Designing a minibinder for a Sphingomonas ACT domain

The surface this binder covers is a helix and the exposed edge of a neighboring strand on an ACT domain-containing protein from Sphingomonas. The 93-residue minibinder lays its first strand along that edge and its second helix against the target's helix. All structures here are modeled, and every verdict on binding is a prediction drawn from those models, with nothing measured.

Target sequence: MRVTVTGAASTSLLLRVVNLVALHELAFATLAAELADGGMVIRLDLADGAPPAEASLEKLRALVEVATVELTAQTGR

Starting binder: SLRVRLLLVPSPDVSTLTVRLYHGQVGREFRATLDARDDLDDDEVAAVARRAMADGGFTVDDPALAREITDFVIGIFREAYRILKRAARRAAR

Predicted structure:
Amino acid sequence: MRVTVTGAASTSLLLRVVNLVALHELAFATLAAELADGGMVIRLDLADGAPPAEASLEKLRALVEVATVELTAQTGR
Amino acid sequence: SLRVRLLLVPSPDVSTLTVRLYHGQVGREFRATLDARDDLDDDEVAAVARRAMADGGFTVDDPALAREITDFVIGIFREAYRILKRAARRAAR
């Protein structure tokens, strides 16, 4: 499973997203983020493949300047 | 024109954190290995972050941007360390 967060091109937004990931203890194998003039993207590859709680996704969606939060299946582990 | 790439790979004891910062035509990479067994506090983690930035040689002429970048990198290192310590506690159970 992969969680993908997109939003505004802001270092403070990127940090707030990472803070929530840490706070909600989302277990991930990798966190990869990119920030450029067009926006911010964070990709979390979840460690055990179990979906995160919907409440955790909704808290990410509620962040100011977050545009999308999507959960997608991965073919690998 | 600031671009950031961040990669965090946690493990039960040790995490690797790679931050790449691009401003204009200059890119710099900060790579650190964070160890839960060091039991660092927030100030010690900030010192690690500042050392990584200094070793990476990243500079900007704009003081406000430099402050923003420094605060961001310190913040990222602190969150990465919190994640690492929580993972280490879970593994120890």
């Amino acid at each position: 499973m992969r969680v993908t967060v997109t939003g505004a091109a802001s270092t403070s937004l990127l940090l707030r997203v990472v803070n929530l990931v840490a706070l909600h203890e989302l277990a991930f194998a990798t966190l990869a983020a990119e920030l450029a003039d067009g926006g911010m993207v964070i990709r979390l590859d979840l460690a055990d493949g179990a979906p995160p709680a919907e409440a955790s996704l909704e808290k990410l969606r509620a962040l100011v300047e977050v545009a999308t939060v999507e959960l997608t299946a991965q073919t690998g582990r | 024109s600031l671009r950031v790439r961040l990669l965090l790979v946690p493990s039960p004891d040790v995490s690797t954190l790679t931050v790449r910062l691009y401003h204009g035509q200059v890119g710099r990479e900060f790579r650190a290995t964070l160890d839960a067994r060091d039991d660092l506090d927030d100030d010690e983690v900030a010192a690690v972050a500042r050392r990584a930035m200094a070793d990476g040689g990243f500079t900007v002429d704009d003081p406000a941007l430099a402050r923003e970048i420094t605060d961001f990198v310190i913040g990222i290192f602190r969150e990465a360390y919190r994640i690492l310590k929580r993972a280490a506690r879970r593994a120890a159970r």

Mutations are always in the binder. Each variant is built on and compared with the working design, the best so far, and its mutations are kept only if it ranks better.

What happens when Leu8Val, in the first strand, is paired with Glu68Gln, in the second helix?

Prediction: The variant ranks far worse. Valine keeps the backbone hydrogen bond to target Leu31 and touches that residue, but no longer reaches target Phe28. Glutamine loses the hydrogen bond to target Thr11, and binder Ile76 loses target Val18. Either mutation could be responsible.

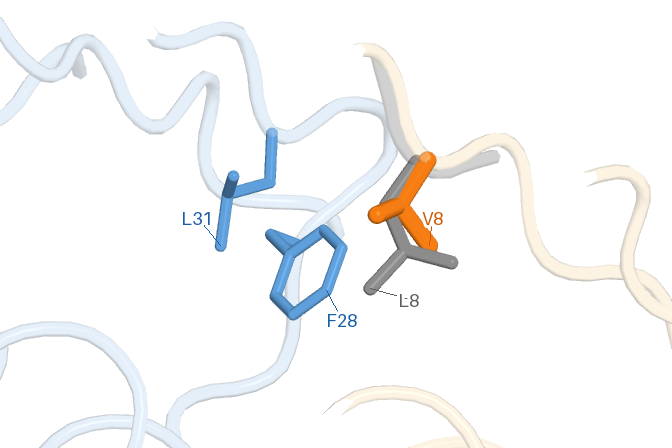
Leu8Val beside target Phe28 and Leu31, with the old side chain gray, the new one orange and target residues blue. Each close-up shows one of several predicted models, with close polar atoms joined by dashes; the text follows the consensus of the predictions, so the two can differ.

What does Leu8Phe do on its own?

Prediction: The ranking hardly moves. Like leucine, phenylalanine rests against target Phe28 and keeps the backbone bond to target Leu31, though binder Leu7 loses target Ala32. The site seems to accept either hydrophobic side chain, with no reward for the ring.

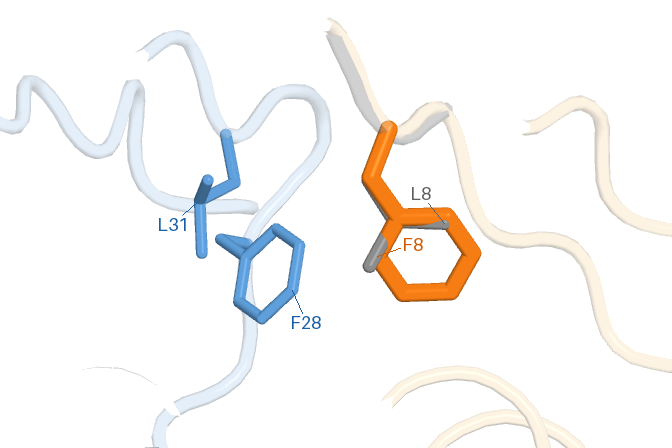
Leu8Phe with target Phe28 and Leu31.

How does Arg86Asn, late in the second helix, fare?

Prediction: It scores level with the working design. Asparagine, like arginine, hydrogen-bonds to the backbone of target Ala22 and touches target Glu25. Positive charge appears dispensable here, despite the acidic neighbor.

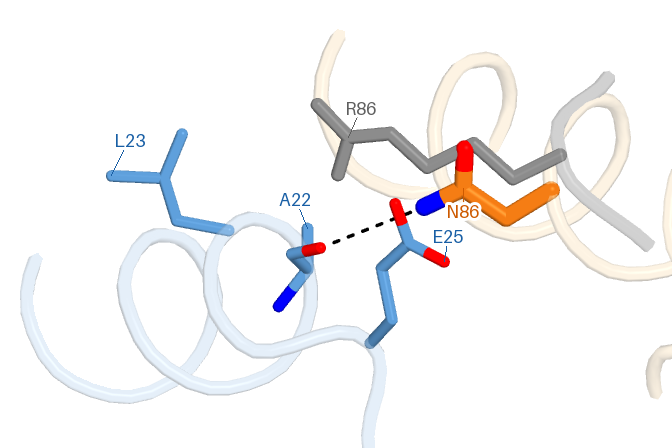
Arg86Asn near target Ala22, Leu23 and Glu25.

And Arg86Lys?

Prediction: This is expected neither to help nor to hurt. Lysine preserves the same contacts with target Ala22 and Glu25, suggesting that various polar side chains able to donate a hydrogen bond will serve.

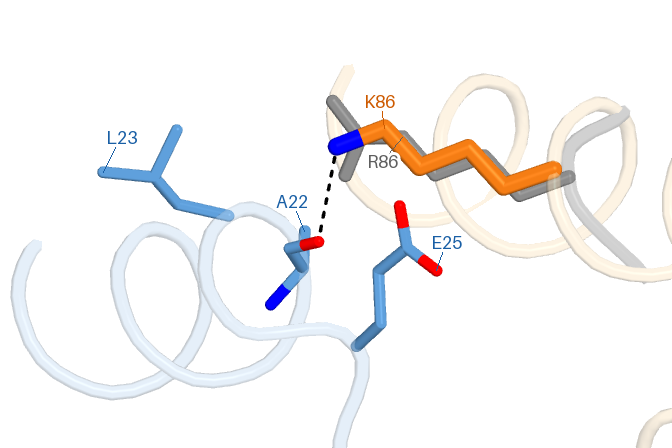
Arg86Lys near target Ala22, Leu23 and Glu25.

What comes of Leu2Val, near the N-terminus, together with Ala32Val, in the third strand?

Prediction: The pair ranks better and enters the working design. Leu2 only grazes target Thr11, Leu35 and Ala36, and Val2 grazes just Leu35. Binder position 32 has no lasting target contact either way, so contacts do not explain the gain. Valine favors strands and might steady the binder's sheet, but neither mutation is tested alone.

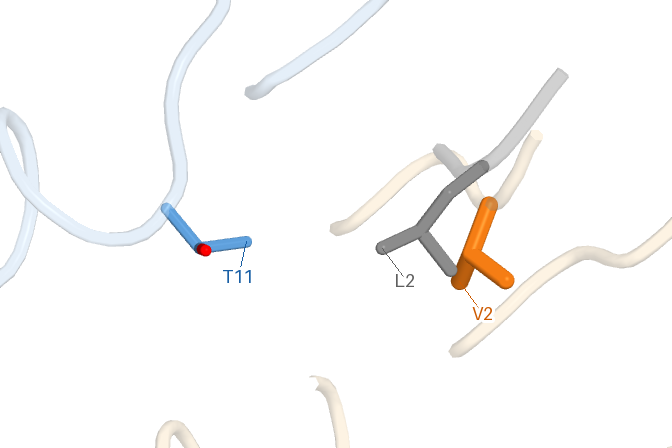
Leu2Val with target Thr11.

How does Glu79Met, midway along the second helix, compare?

Prediction: It scores far below the working design. Glutamate lies against target Val18 and Asn19 and hydrogen-bonds to the latter. Methionine touches both, plus target Leu15, but forms no such bond. Binder Glu68 also loses its bond to target Thr11, and binder Ile76 loses target Val18. Covering a polar amide without giving it a partner may be costly.

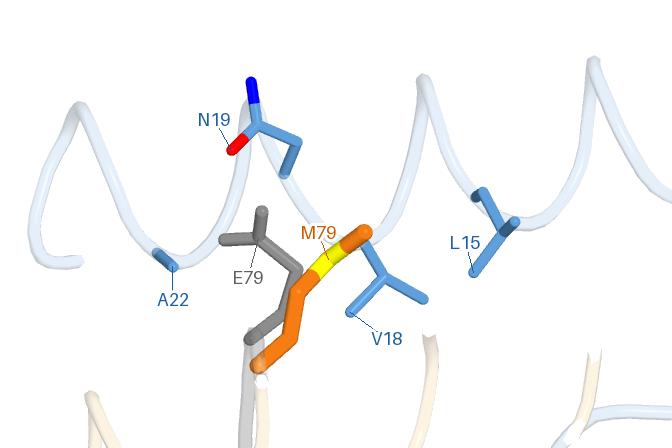
Glu79Met among target Leu15, Val18, Asn19 and Ala22.

What about Ala54Val, in the first helix?

Prediction: The ranking is essentially unchanged. Neither residue has steady contact with the target, and the binder seems to accommodate the extra bulk.

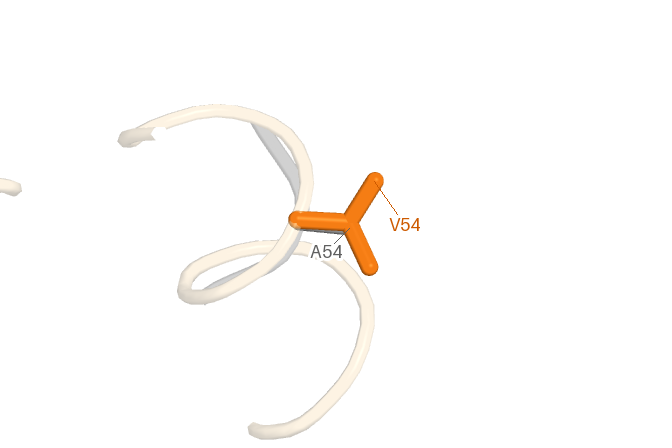
Ala54Val, with no target residue near enough to draw.

What follows from Ser1Asn at the N-terminus plus Leu7Ala in the first strand?

Prediction: The combination is expected to hurt greatly. In the working design, Ser1 hydrogen-bonds to target Asp37 and Leu7 leans on target Ala32. The variant cannot be placed on the target with confidence, so its contacts are unknown. Alanine might weaken the pairing strand, but its effect cannot be separated from that of Ser1Asn.

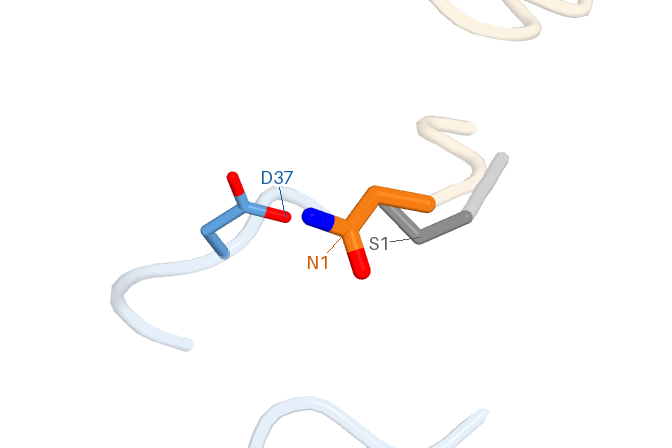
Ser1Asn near target Asp37, with the variant laid onto the earlier design's pose.

Where do Phe72Leu and Ile76Leu, a turn apart in the second helix, leave the design?

Prediction: Together they rank far worse. Leu72 still meets target Thr11, Leu14 and Leu15, as phenylalanine does. Leu76 keeps target Leu15 but loses Val18, while binder Glu68 comes to rest against target Thr11. Both replacements are hydrophobic, so size or shape probably matters at one or both positions.

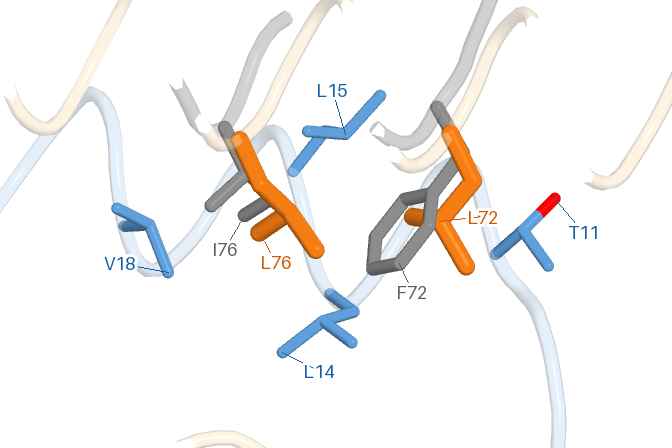
Phe72Leu and Ile76Leu facing target Thr11, Leu14, Leu15 and Val18.

What is the effect of Ile83Leu, farther along that helix?

Prediction: It scores far lower. Both isomers contact target Ala22 and Phe28, but the surroundings shift. Binder Val4 loses side-chain contact with target Leu35, binder Glu68 loses its bond to target Thr11, and binder Ile76 trades target Val18 for Leu14. Binder Leu7 and Arg90 gain packing against target Thr30 and Glu25, respectively. Moving the side chain's branch point may alter how the whole binder sits.

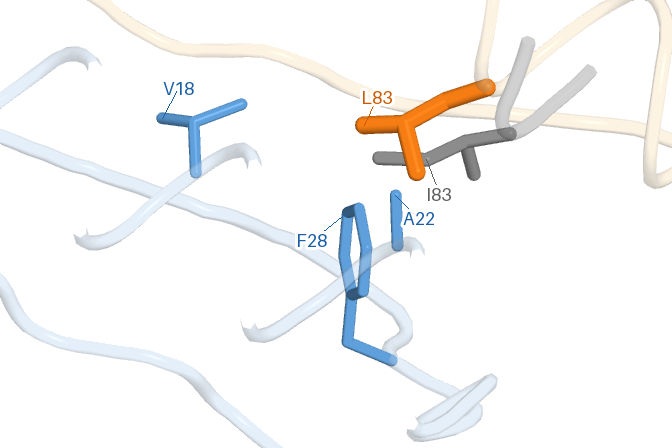
Ile83Leu with target Val18, Ala22 and Phe28.

How do Leu6Ala, in the first strand, and Arg86Ile perform together?

Prediction: They fall far below the working design. Beforehand, Leu6 meets target Ala33 through both a backbone hydrogen bond and its side chain, while Arg86 bonds to the backbone of target Ala22 and touches Glu25. Afterward, the model finds no reliable binding arrangement. Lost hydrophobic bulk at 6, a lost donor at 86, or both could be the cause.

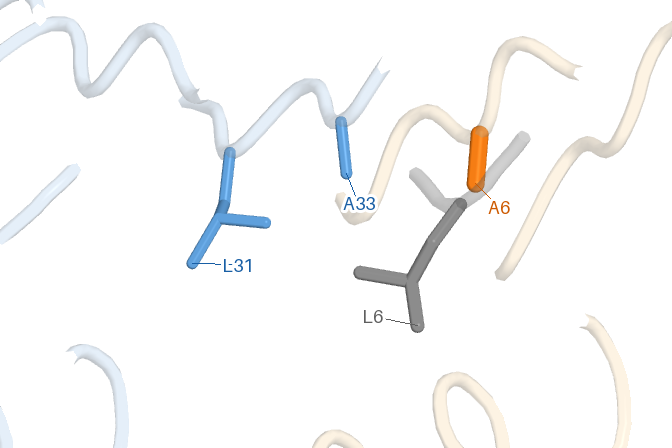
Leu6Ala beside target Leu31 and Ala33.

What does Gly24Ala, in a binder loop, bring?

Prediction: It is expected to help, and it joins Val2 and Val32 in the working design. Neither glycine nor alanine holds a contact with the target, so the effect is presumably indirect, perhaps through a stiffer loop. Binder Arg3 gains hydrogen bonds to the backbones of target Ala9 and Leu35, and shifts its packing from target Ala36 to Leu35. Binder Ser1 gives up its bond to target Asp37, and binder Val4 its side-chain contact with Leu35.

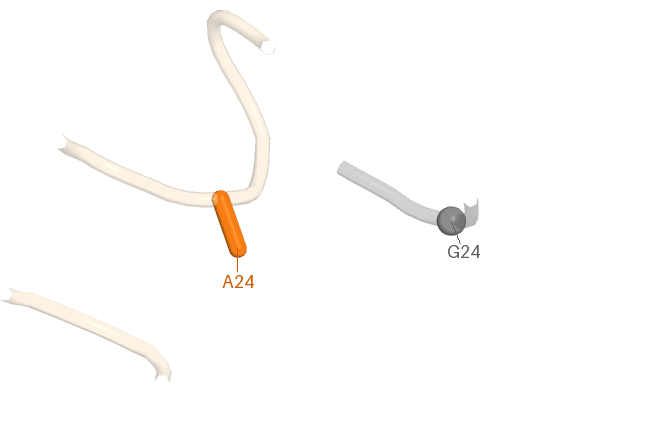
Gly24Ala, with the old binder laid onto the new pose and no target residue near enough to draw.

What happens with Glu79Gly?

Prediction: It ranks about the same. Glycine only brushes target Val18, Asn19 and Ala22, but binder Arg82 takes over hydrogen bonding to Asn19. Binder Phe72 and Ile76 also gain target Leu15 and Leu14, respectively. The substitute bond may explain why glycine is tolerated where methionine, in an earlier working design, is not.

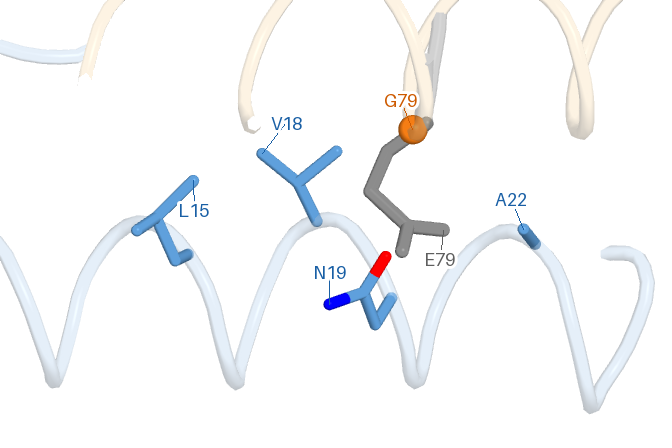
Glu79Gly with target Leu15, Val18, Asn19 and Ala22.

And Ile76Asp combined with Glu79Ser?

Prediction: This variant ranks far worse. Isoleucine sits against target Leu15, whereas aspartate makes only glancing contact with target Thr11 and Leu15. Serine touches Leu15 but loses glutamate's contacts with target Val18 and Asn19, including the hydrogen bond. A charge beside a hydrophobic patch is a plausible liability, though serine may share the blame.

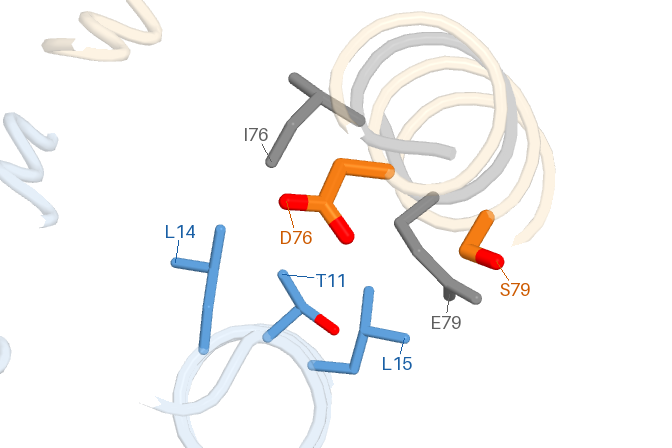
Ile76Asp and Glu79Ser near target Thr11, Leu14 and Leu15, with the old binder laid onto the new pose.

How does Val2His fare?

Prediction: It scores on a par with the working design. Valine by now rests against target Glu34, while histidine skims target Leu35, Ala36 and Asp37. Binder Arg3 loses its bond to target Ala9, and binder Arg5 its salt bridge with Glu34, suggesting that neither link is essential.

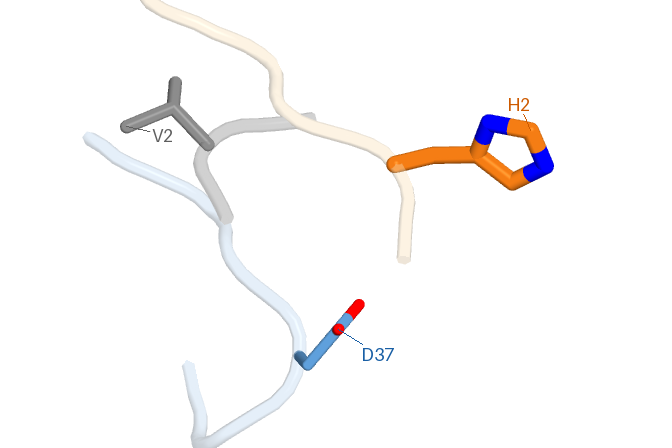
Val2His near target Asp37, with the old binder laid onto the new pose.

What does Leu7Ile do in the first strand?

Prediction: No real change is expected. Leucine's contact with target Ala32 gives way to light contact with target Thr30 and Leu31, and binder Arg3 again loses its bond to target Ala9. Isoleucine suits strands, which may offset the looser fit.

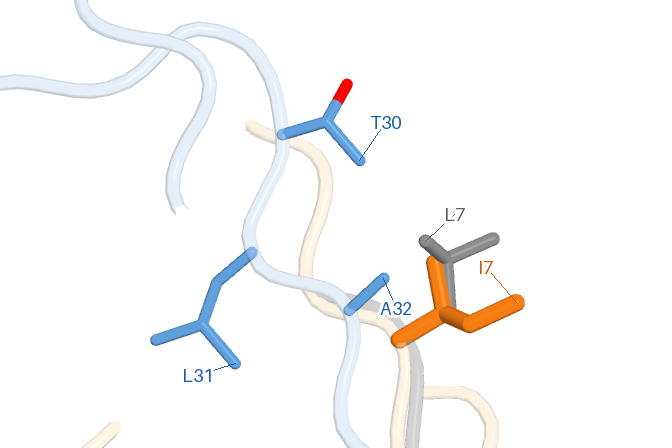
Leu7Ile alongside target Thr30, Leu31 and Ala32.

How does Glu79Gln compare?

Prediction: The two designs rank about equally. Glutamine keeps the contacts with target Val18 and Asn19, hydrogen bond included, and binder Arg82 gains contact with target Ala22. A polar partner for Asn19 appears to count for more than negative charge.

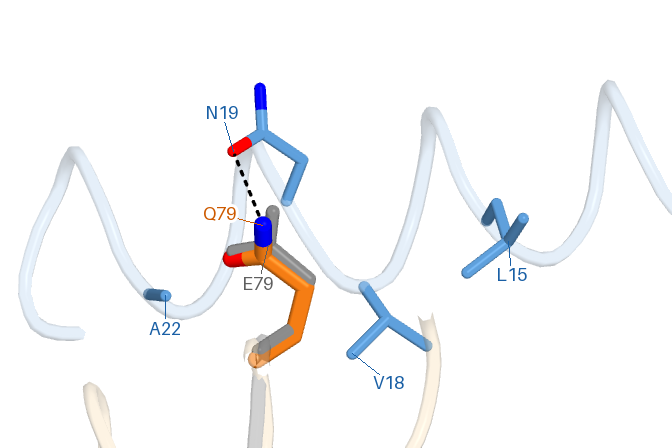
Glu79Gln with target Leu15, Val18, Asn19 and Ala22.

What is the result of Ile76Phe?

Prediction: It ranks worse. Although larger than isoleucine, phenylalanine scarcely meets target Leu15. Binder Glu79 loses target Val18 and binder Arg3 its bond to target Ala9, while binder Leu6 and Phe72 gain packing with target Ala33 and Leu15, respectively. The rigid ring probably fits poorly between the helices.

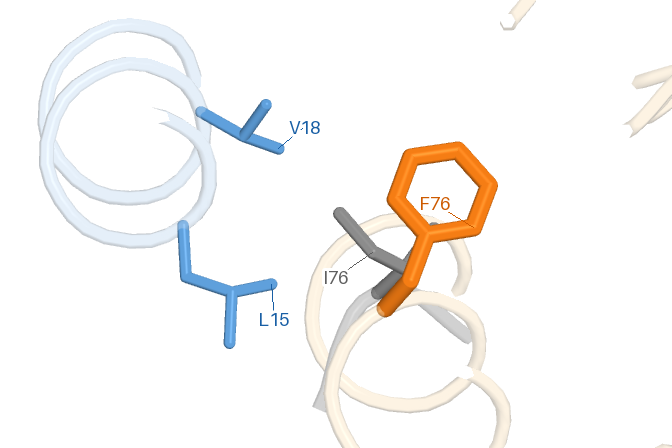
Ile76Phe facing target Leu15 and Val18.

What comes of Arg3Lys, in the first strand, together with Ile83Leu?

Prediction: The pair scores below the working design. Lysine keeps arginine's backbone bond and packing with target Leu35 and forms a salt bridge with target Asp37, but loses the bond to target Ala9. Leu83 still contacts target Ala22 and Phe28, and binder Phe72 gains target Leu15. Ile83Leu is suspect given its earlier result alone, but lysine's own effect is unknown.

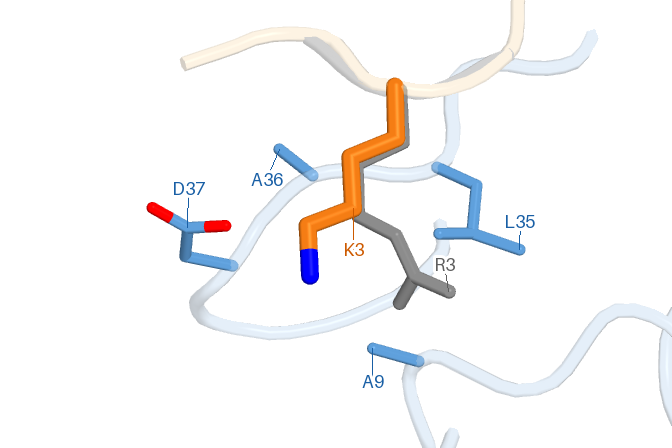
Arg3Lys among target Ala9, Leu35, Ala36 and Asp37.

The best design overall carries Leu2Val, Gly24Ala and Ala32Val. It ranks far better than the start, and its interface is predicted with confidence.

Final binder: SVRVRLLLVPSPDVSTLTVRLYHAQVGREFRVTLDARDDLDDDEVAAVARRAMADGGFTVDDPALAREITDFVIGIFREAYRILKRAARRAAR

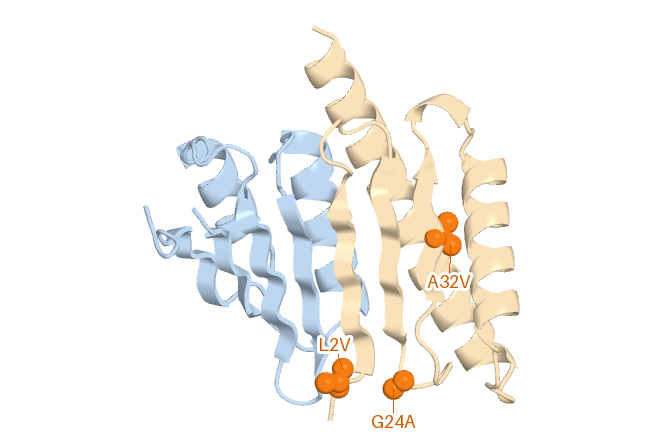
The final complex, with the target pale blue, the binder pale orange and side chains that differ from the start as orange spheres.

What does this target want from a binder?

The predictions favor a strand paired with the target's edge, with binder Arg3 and Val4 hydrogen-bonding through the backbone to target Leu35, binder Leu6 to target Ala33, and binder Leu8 to target Leu31. Position 8 accepts leucine or phenylalanine against target Phe28, which binder Pro10 also touches, and position 7 accepts leucine or isoleucine. Smaller side chains at 6, 7 or 8 look risky, though each appears only alongside another mutation.

On the binder's helix, the models favor hydrophobic residues of particular shapes: Phe72 against target Thr11 and Leu14, Ile76 against target Leu15, and Ile83 against target Ala22 and Phe28. Target Asn19 seems to want a hydrogen-bond partner, whether glutamate or glutamine at binder position 79 or binder Arg82 standing in. Position 86 tolerates arginine, lysine or asparagine.

The predictions argue against methionine at 79, phenylalanine at 76 and leucine at 83, and, less certainly, against aspartate at 76 or leucines at 72 and 76. The predicted gains come from small changes at the rim of the interface or away from it, with the central side chains left intact.